Engineer: The target is a DUF7693 domain-containing protein from Gammaproteobacteria, possibly just one domain of it. The binder is an antibody Fv.

Target: MPCVSSREAWQCLRDAALGILALDIVARLPDGQIEVHVDGWSLSLLLDGEGLACCTGCQSPDGRQADLEQWHRYGTNPVDHLSIWERDRIEQLLKPIPIPL

Starting design: VH: DVQLQESGPSLVKPSQTLSLTCSVTGDSITRIAWSWIRKFPGNRLEYMGYVDIEGDAFYNPSLKSRISITRDTSKNQYYLDLNSVTTEDTATYYCANYSLQYWGQGTLVTVSA VL: DIVLTQSPATLSVTPGNSVSLSCRASQSIDDELHWYQQKSHESPRLLIKYASQRVSGIPSRFSGSGSGTDFTLSINSVETEDFGMYFCQQSLDPIPTFGGGTKLEIK

Computed backbone of the complex, before any changes:
């Protein structure tokens, strides 16, 4: 029953920011959460008015899980480990594609 | 499951370009980044570089003036070109995914007059 | 560049005994250290990722420990199939580097 560490989830996001792994958006929720897939990982990312706020939960390809309660108790959120450049890149990947007029 | 296979000539003359192909099956090469690594006689490993999901390449600084990594997504292949080789470039060349979990069999390239 | 120094260069062991292999980084790399085994005429095989996480399918006699600059791969009760080269690799930089390797051989 090992939970996904904040560090494992951060590595996944860093690899997406660096272009190492593709990030696919699978759902956009009304509360600002965006569900993504990265190399078999599932992550929920919260985007608010100031940008990427946190990762609210994830599931590894082998079915391990973690959420805000587990990361808060043992350390920082995966998003907090991202550099400014990496965070900006993730935010760009999460923007909707403009619809042509 | 992902499989990688290196191909190319096993003998290259000094000053020429070493060119290798990695053929990938079991996954699209656009989904992750892909690497080239070499192992010298004497068991030293050197990471050479990678191509990312958008086709941009990133190189070990020690090779930057001589190395090119490219890909062809329609063939699901990526390539290594190493220019101006010397006998010091004799090594076993491997392709691998970026996390270095899946490796090809390796191909020995000898640089000799 | 982050330099990884492995010691010893060669380790002779009788099967059934336990060994530890060392990898030291020239700067802190947190837990961004990975261990590989390479037997003759084979490709490298990932054993341990992120210092201590054994990869699925790797025998439990292999374990990793350490963080920062000092890392250890331990093999409890070495088997004859374990002889070969062992490499550490860092992933803190997007262009990783490898240690010089430790040869594990029969005593």
């Amino acid at each position: 029953m090992p939970c996904v560490s904040s560090r494992e989830a951060w590595q996944c996001l860093r690899d997406a920011a660096l272009g190492i792994l593709a990030l696919d958006i699978v759902a956009r929720l009304p509360d600002g959460q965006i569900e993504v897939h990265v190399d078999g990982w599932s992550l929920s990312l919260l985007l608010d008015g100031e940008g990427l706020a946190c990762c609210t939960g994830c599931q590894s390809p082998d079915g391990r899980q973690a959420d805000l309660e587990q990361w808060h108790r043992y350390g920082t959120n995966p998003v907090d480990h991202l550099s400014i450049w990496e965070r900006d890149r993730i935010e760009q990947l999460l923007k909707p594609i403009p619809i042509p007029l | 499951d992902v499989q990688l296979q290196e191909s190319g000539p096993s003998l290259v003359k000094p000053s020429q370009t070493l060119s290798l192909t990695c053929s990938v099956t079991g996954d699209s090469i656009t989904r992750i980044a892909w690497s080239w690594i070499r192992k010298f006689p004497g068991n030293r490993l050197e990471y050479m570089g990678y191509v990312d999901i958008e086709g941009d390449a990133f190189y070990n600084p020690s090779l930057k003036s001589r190395i090119s990594i490219t890909r062809d997504t329609s063939k699901n292949q990526y390539y290594l070109d190493l220019n101006s080789v010397t006998t010091e470039d004799t090594a076993t060349y491997y392709c691998a995914n970026y996390s270095l979990q899946y490796w090809g069999q390796g191909t020995l390239v000898t640089v000799s007059a | 560049d982050i330099v990884l120094t492995q010691s010893p260069a060669t380790l002779s062991v009788t099967p059934g005994n336990s060994v530890s292999l060392s990898c030291r980084a020239s700067q802190s790399i947190d837990d961004e250290l990975h261990w590989y085994q390479q037997k003759s005429h084979e490709s490298p095989r990932l054993l341990i990722k992120y210092a201590s996480q054994r990869v699925s399918g790797i025998p439990s006699r292999f374990s990793g420990s350490g963080s920062g600059t000092d890392f250890t791969l331990s093999i409890n009760s070495v088997e004859t199939e374990d002889f070969g080269m062992y490499f550490c690799q860092q992933s803190l930089d997007p262009i990783p580097t490898f240690g010089g390797g430790t040869k594990l051989e029969i005593k």

Where is the site?

Analyst: It spans helical residues Arg7, Trp10, Gln11, Arg14, Asp15, Leu18, Arg89 and Leu93, and the loop Gly19, Ile20, Leu21, Ala22. Target residues are unprefixed, while H: and L: mark the antibody's heavy and light chains, each numbered sequentially. Every structure and outcome here is computed, not measured.

Engineer: The first candidate is H:p.Tyr50His + L:p.Tyr50Arg. H:Tyr50 rests on Ile20, L:Tyr50 on Gln11. Is binding up, down or flat?

Analyst: Down, in the prediction. No reliable pose emerges, so contacts cannot explain it.

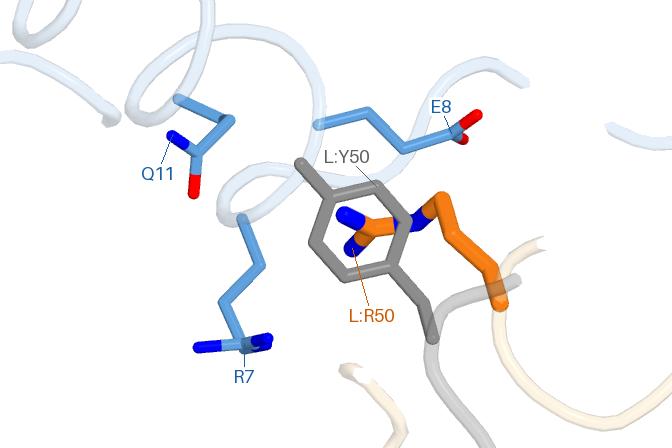
L:p.Tyr50Arg near Arg7, Glu8 and Gln11, with the old side chain gray, the new orange and target residues blue. Throughout, dashed lines are the polar contacts of just the one model drawn; the description keeps to bonds found in a majority of the models.

Engineer: H:Ile53 hydrogen-bonds to Gly19, backbone to backbone, and packs against Gly19, Leu21 and Ala22. L:Ser91 makes a backbone hydrogen bond to Arg14. How does H:p.Ile53Val + L:p.Ser91Thr affect complex formation?

Analyst: It is predicted to be favoured, making this the baseline. Valine keeps those contacts, while threonine only grazes Arg14. The smaller valine may fit the loop better, but neither swap is isolated.

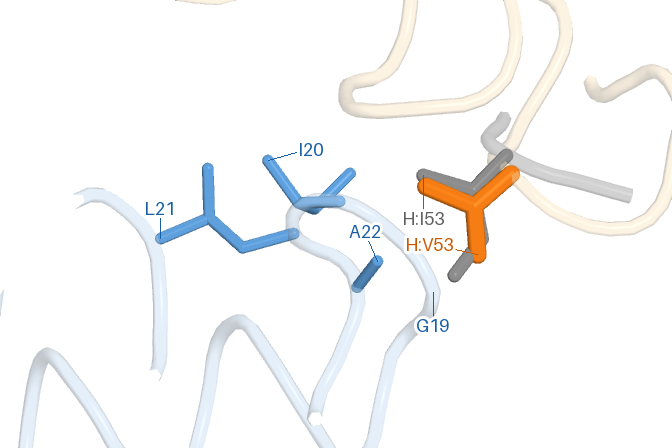
H:p.Ile53Val beside Gly19, Ile20, Leu21 and Ala22.

Engineer: L:Leu92 brushes Arg14. What does L:p.Leu92Glu do to the complex's strength?

Analyst: Strengthens it, as modelled, so it joins the baseline. Glutamate makes no lasting contact, but its negative charge may suit this arginine-rich surface.

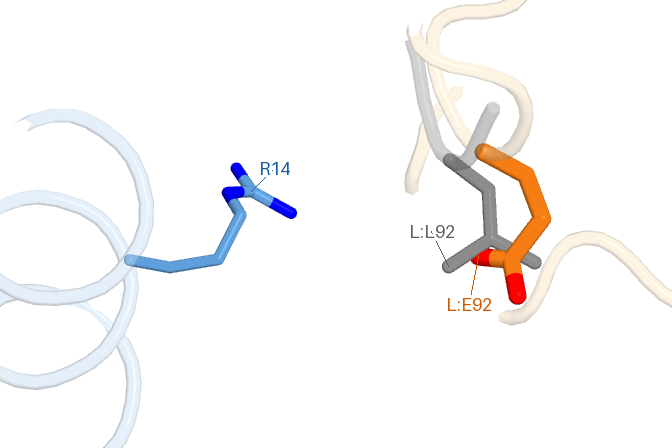
L:p.Leu92Glu near Arg14.

Engineer: True or false: with H:p.Tyr50Ile, replacing the ring against Ile20, binding falls below the baseline's.

Analyst: True, predicted binding is far weaker. Isoleucine hardly reaches Ile20, although H:Tyr98 gains contacts with Leu21 and Asp39. Tyrosine's shape probably fills this space better.

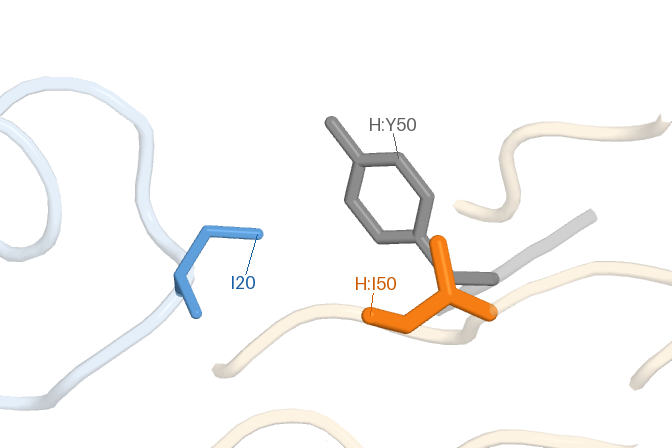
H:p.Tyr50Ile beside Ile20.

Engineer: H:Asp52 lies against Gly19. Would H:p.Asp52Trp make binding worse or better?

Analyst: Much worse, computationally. The pose shifts, tryptophan lands on Gln92, and H:Tyr50 and H:Val53 lose Ile20 and Ala22 respectively. There is probably no room for such bulk beside Gly19.

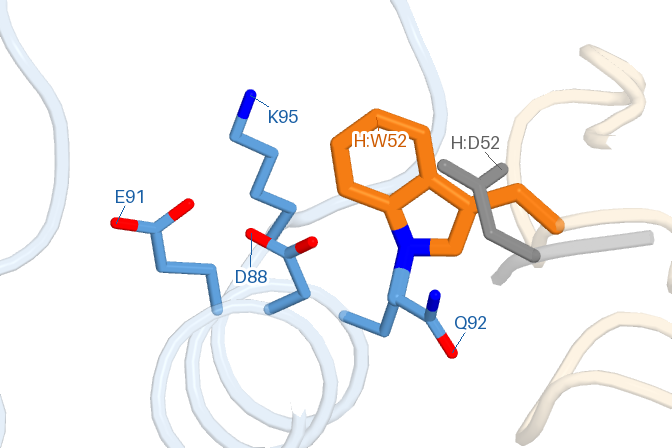
H:p.Asp52Trp near Asp88, Glu91, Gln92 and Lys95, with the old binder overlaid on the new pose.

Engineer: H:p.Asp56Asn + H:p.Ser99Tyr changes two residues without steady target contacts. Up, down or flat?

Analyst: Predicted binding is up, and both enter the baseline. H:Asn56 stays uninvolved, while H:Tyr99 hydrogen-bonds to Asp15 and packs against Asp15, Ile20 and Leu21. A hydroxyl-tipped ring plausibly suits this mixed polar and greasy patch, though the pair shares the credit.

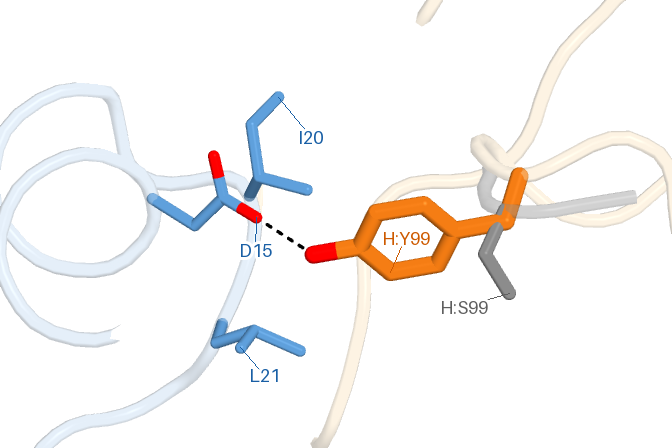
H:p.Ser99Tyr with Asp15, Ile20 and Leu21.

Engineer: L:Asp30 skims Arg7, and L:Thr91 skims Arg14. What does L:p.Asp30Glu + L:p.Thr91Ser mean for complex formation?

Analyst: It is predicted to be essentially unaffected, so the baseline stays. The longer glutamate forms a salt bridge with Arg7, and serine has no steady contact. L:Asp31 already pairs with Arg7, so another acid may add little.

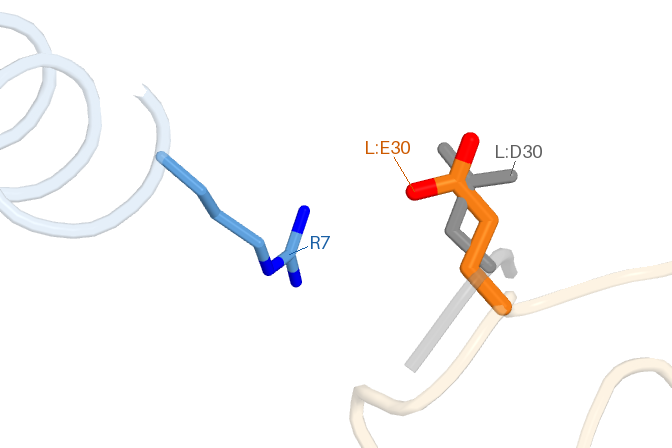
L:p.Asp30Glu beside Arg7.

Engineer: H:Glu54 lightly touches Arg89 and Leu93, and L:Glu32 forms a salt bridge with Arg14. What does H:p.Glu54Ser + L:p.Glu32Ile do to the complex?

Analyst: Weakens it greatly, in the model. Serine loses contact, isoleucine packs against Trp10 and Arg14, and H:Tyr99 leaves Leu21. New light-chain hydrogen bonds to Gln11 and Arg14 don't compensate. Removing two acids near arginines is the likely cost.

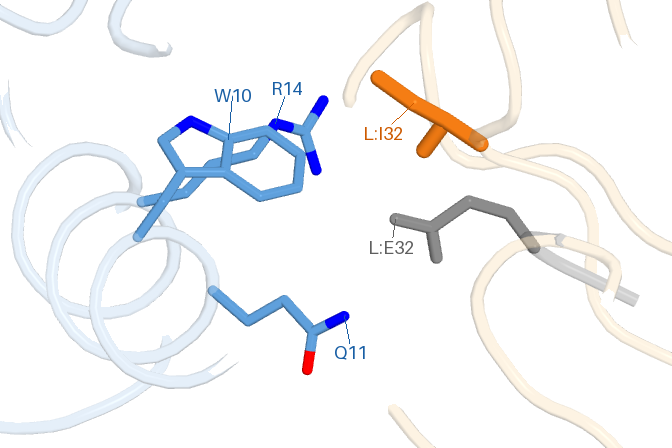
L:p.Glu32Ile with Trp10, Gln11 and Arg14.

Engineer: L:p.Asp31Asn + L:p.Tyr50Gly alters the Arg7 salt bridge and the ring on Gln11. True or false: it binds less well than the baseline.

Analyst: False, it is predicted to bind about as well, and the baseline stands. Asparagine hydrogen-bonds to Arg7, glycine makes no steady contact, and L:Glu32 loses its bridge. L:Asp30 now pairs with Arg7 and L:Glu92 makes a backbone hydrogen bond to Arg14, so neighbours seem to compensate.

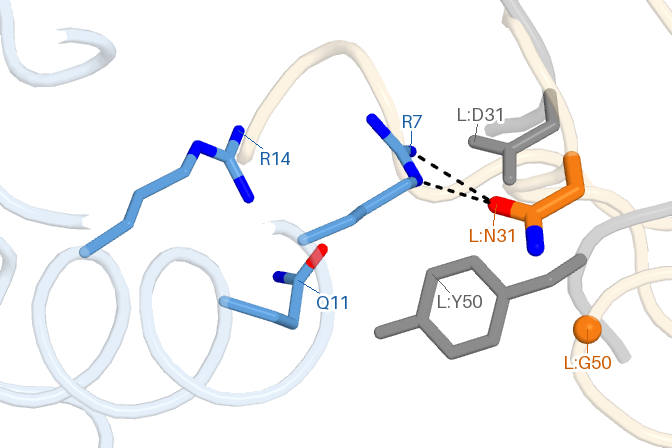
L:p.Asp31Asn + L:p.Tyr50Gly near Arg7, Gln11 and Arg14.

Engineer: H:Tyr98 sits against Ile20, and L:Tyr50 against Gln11. Would H:p.Tyr98Thr + L:p.Tyr50Trp be worse or better?

Analyst: Far worse, by prediction. Both contacts persist, and tryptophan adds a hydrogen bond to Gln11. H:Tyr50, however, trades Ile20 for a hydrogen bond to Leu18's backbone. Poorer aromatic cover of Ile20 may be responsible.

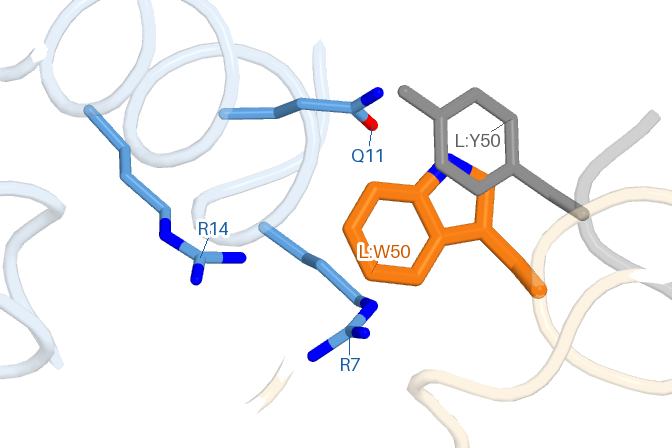
L:p.Tyr50Trp near Arg7, Gln11 and Arg14.

Engineer: H:p.Tyr98Asp + L:p.Asp31Gln changes the ring on Ile20 and the acid paired with Arg7. Up, down or flat?

Analyst: Sharply down in the prediction, with no trustworthy pose. A charge against greasy Ile20 could be costly, but that is conjecture.

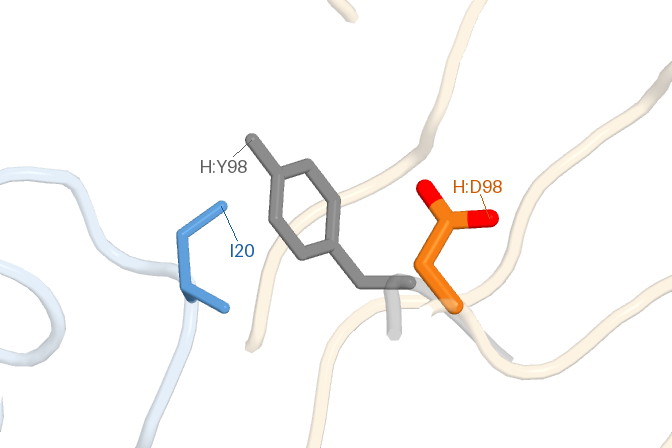
H:p.Tyr98Asp near Ile20, with the variant overlaid on the earlier pose.

Engineer: H:Tyr50 contacts Ile20, and H:Val53 contacts Gly19, Leu21 and Ala22. How does complex formation fare with H:p.Tyr50Trp + H:p.Val53Ser?

Analyst: It is predicted to be strongly disfavoured. Tryptophan still meets Ile20. Serine adds a hydrogen bond to Gly19's backbone but stops packing against Gly19 and Leu21, and H:Tyr99 also loses Leu21. Uncovering that leucine may hurt, as may tryptophan's bulk.

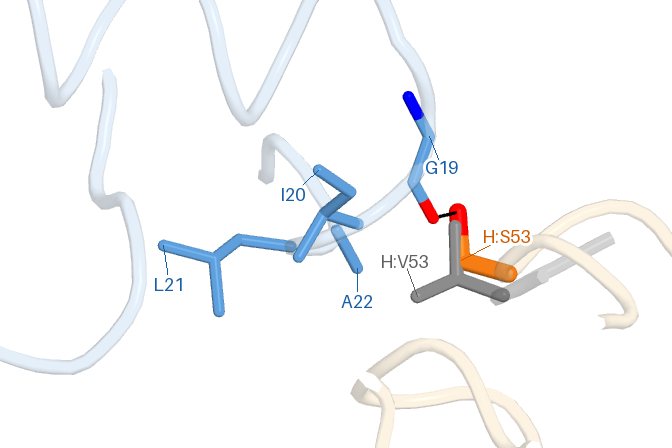
H:p.Val53Ser beside Gly19, Ile20, Leu21 and Ala22.

Engineer: H:Tyr50 touches Ile20, while H:Tyr99 bonds to Asp15 and covers Ile20 and Leu21. What does H:p.Tyr50Pro + H:p.Tyr99Phe do to strength?

Analyst: The modelled complex weakens greatly. Proline loses contact and may distort its strand. Phenylalanine keeps the packing but lacks the hydroxyl for Asp15. Either could matter.

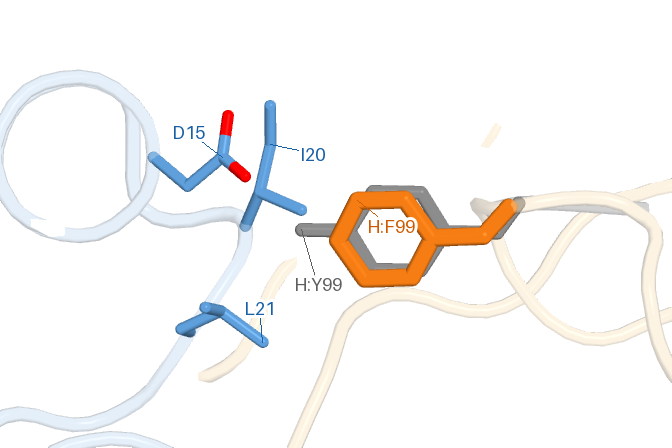
H:p.Tyr99Phe with Asp15, Ile20 and Leu21.

Engineer: H:Ile32 packs against Leu21, and H:Val53 against the same loop. True or false: H:p.Ile32Pro + H:p.Val53Ile binds less well.

Analyst: True, predicted binding drops steeply. H:Ile53 keeps valine's contacts, but proline only grazes Ile20 and Leu21. It may also strain the backbone between H:Arg31 and H:Ala33, which hydrogen-bond to the backbones of Ala22 and Ile20.

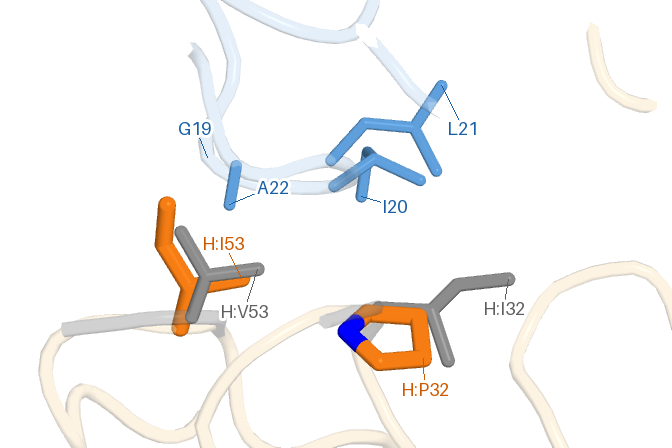
H:p.Ile32Pro + H:p.Val53Ile near Gly19, Ile20, Leu21 and Ala22.

Engineer: H:p.Tyr98Leu + L:p.Tyr50Gln replaces rings on Ile20 and Gln11. Worse or better?

Analyst: Expected binding is much worse, with no dependable pose to interpret. Since glycine is tolerated at L:50 in another pairing, suspicion falls on losing H:Tyr98.

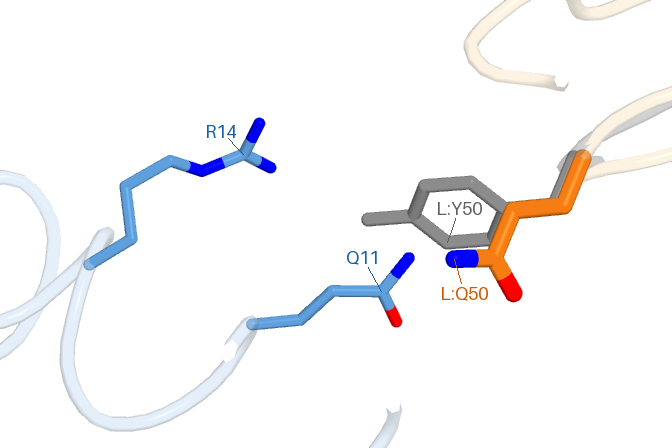
L:p.Tyr50Gln near Gln11 and Arg14, with the variant overlaid on the earlier pose.

Engineer: H:Val53 holds the Gly19 loop, and L:Asp31 pairs with Arg7. Is H:p.Val53Ile + L:p.Asp31Trp up, down or flat?

Analyst: Down, as computed. Isoleucine keeps the loop contacts, tryptophan lies against Arg7, and L:Asp30 takes over the salt bridge. Extra bulk at either position might be the cause.

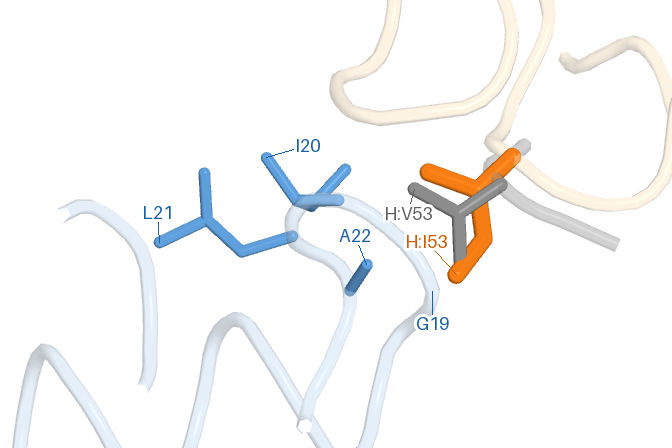
H:p.Val53Ile beside Gly19, Ile20, Leu21 and Ala22.

Engineer: Neither H:Ala57 nor L:Pro96 steadily touches the target. How does H:p.Ala57Gly + L:p.Pro96Gly affect complex formation?

Analyst: It is predicted to be favoured, so this becomes the baseline. Neither glycine makes steady contact, and H:Tyr50 stops packing against Ile20. The contacts don't explain the gain, though freer backbones might.

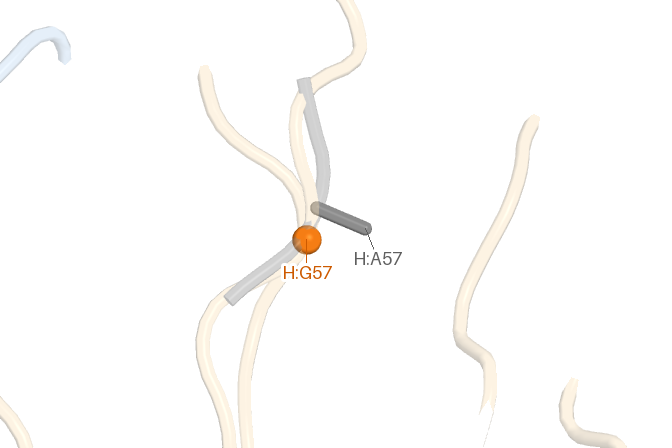
H:p.Ala57Gly, with no target residue close enough to draw.

Engineer: Which design is best overall?

Analyst: That one, with a confidently modelled interface and predicted binding far above the start. It carries H:p.Ile53Val + H:p.Asp56Asn + H:p.Ala57Gly + H:p.Ser99Tyr + L:p.Ser91Thr + L:p.Leu92Glu + L:p.Pro96Gly.

Final design: VH: DVQLQESGPSLVKPSQTLSLTCSVTGDSITRIAWSWIRKFPGNRLEYMGYVDVEGNGFYNPSLKSRISITRDTSKNQYYLDLNSVTTEDTATYYCANYYLQYWGQGTLVTVSA VL: DIVLTQSPATLSVTPGNSVSLSCRASQSIDDELHWYQQKSHESPRLLIKYASQRVSGIPSRFSGSGSGTDFTLSINSVETEDFGMYFCQQTEDPIGTFGGGTKLEIK

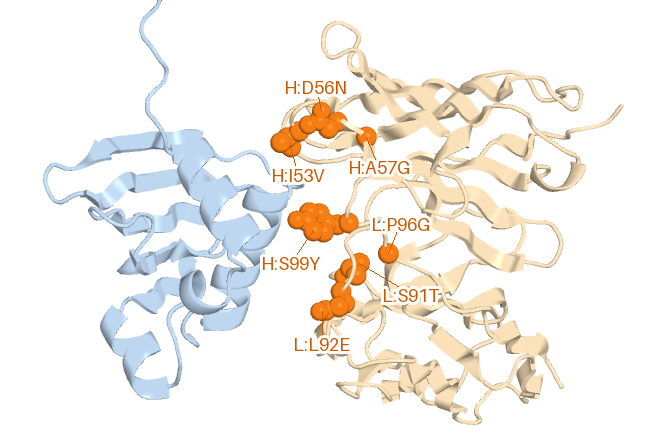
The whole final complex, with the target pale blue, the binder pale orange and side chains that differ from the start as orange spheres.

Engineer: What does this target want from a binder?

Analyst: The predictions favour gripping the Gly19 to Ala22 loop through backbone hydrogen bonds from H:Arg31, H:Ala33 and H:Val53. Around it they favour nonpolar packing from H:Ile32 and H:Val53, a ring on Ile20 from H:Tyr98, and H:Tyr99 reaching Asp15. Tyrosine remains preferred at H:50, even without its final Ile20 contact.

They also favour acids facing the arginines: L:Asp31 at Arg7, L:Glu32 and nearby L:Glu92 at Arg14, and H:Glu54 at Arg89. Individual light-chain salt bridges and L:Tyr50 appear more negotiable.

Avoid bulk at H:52 and replacing H:Tyr50. On evidence from paired swaps, also avoid replacing H:Tyr98, putting proline at H:32 or serine at H:53, and removing H:Glu54 and L:Glu32 together.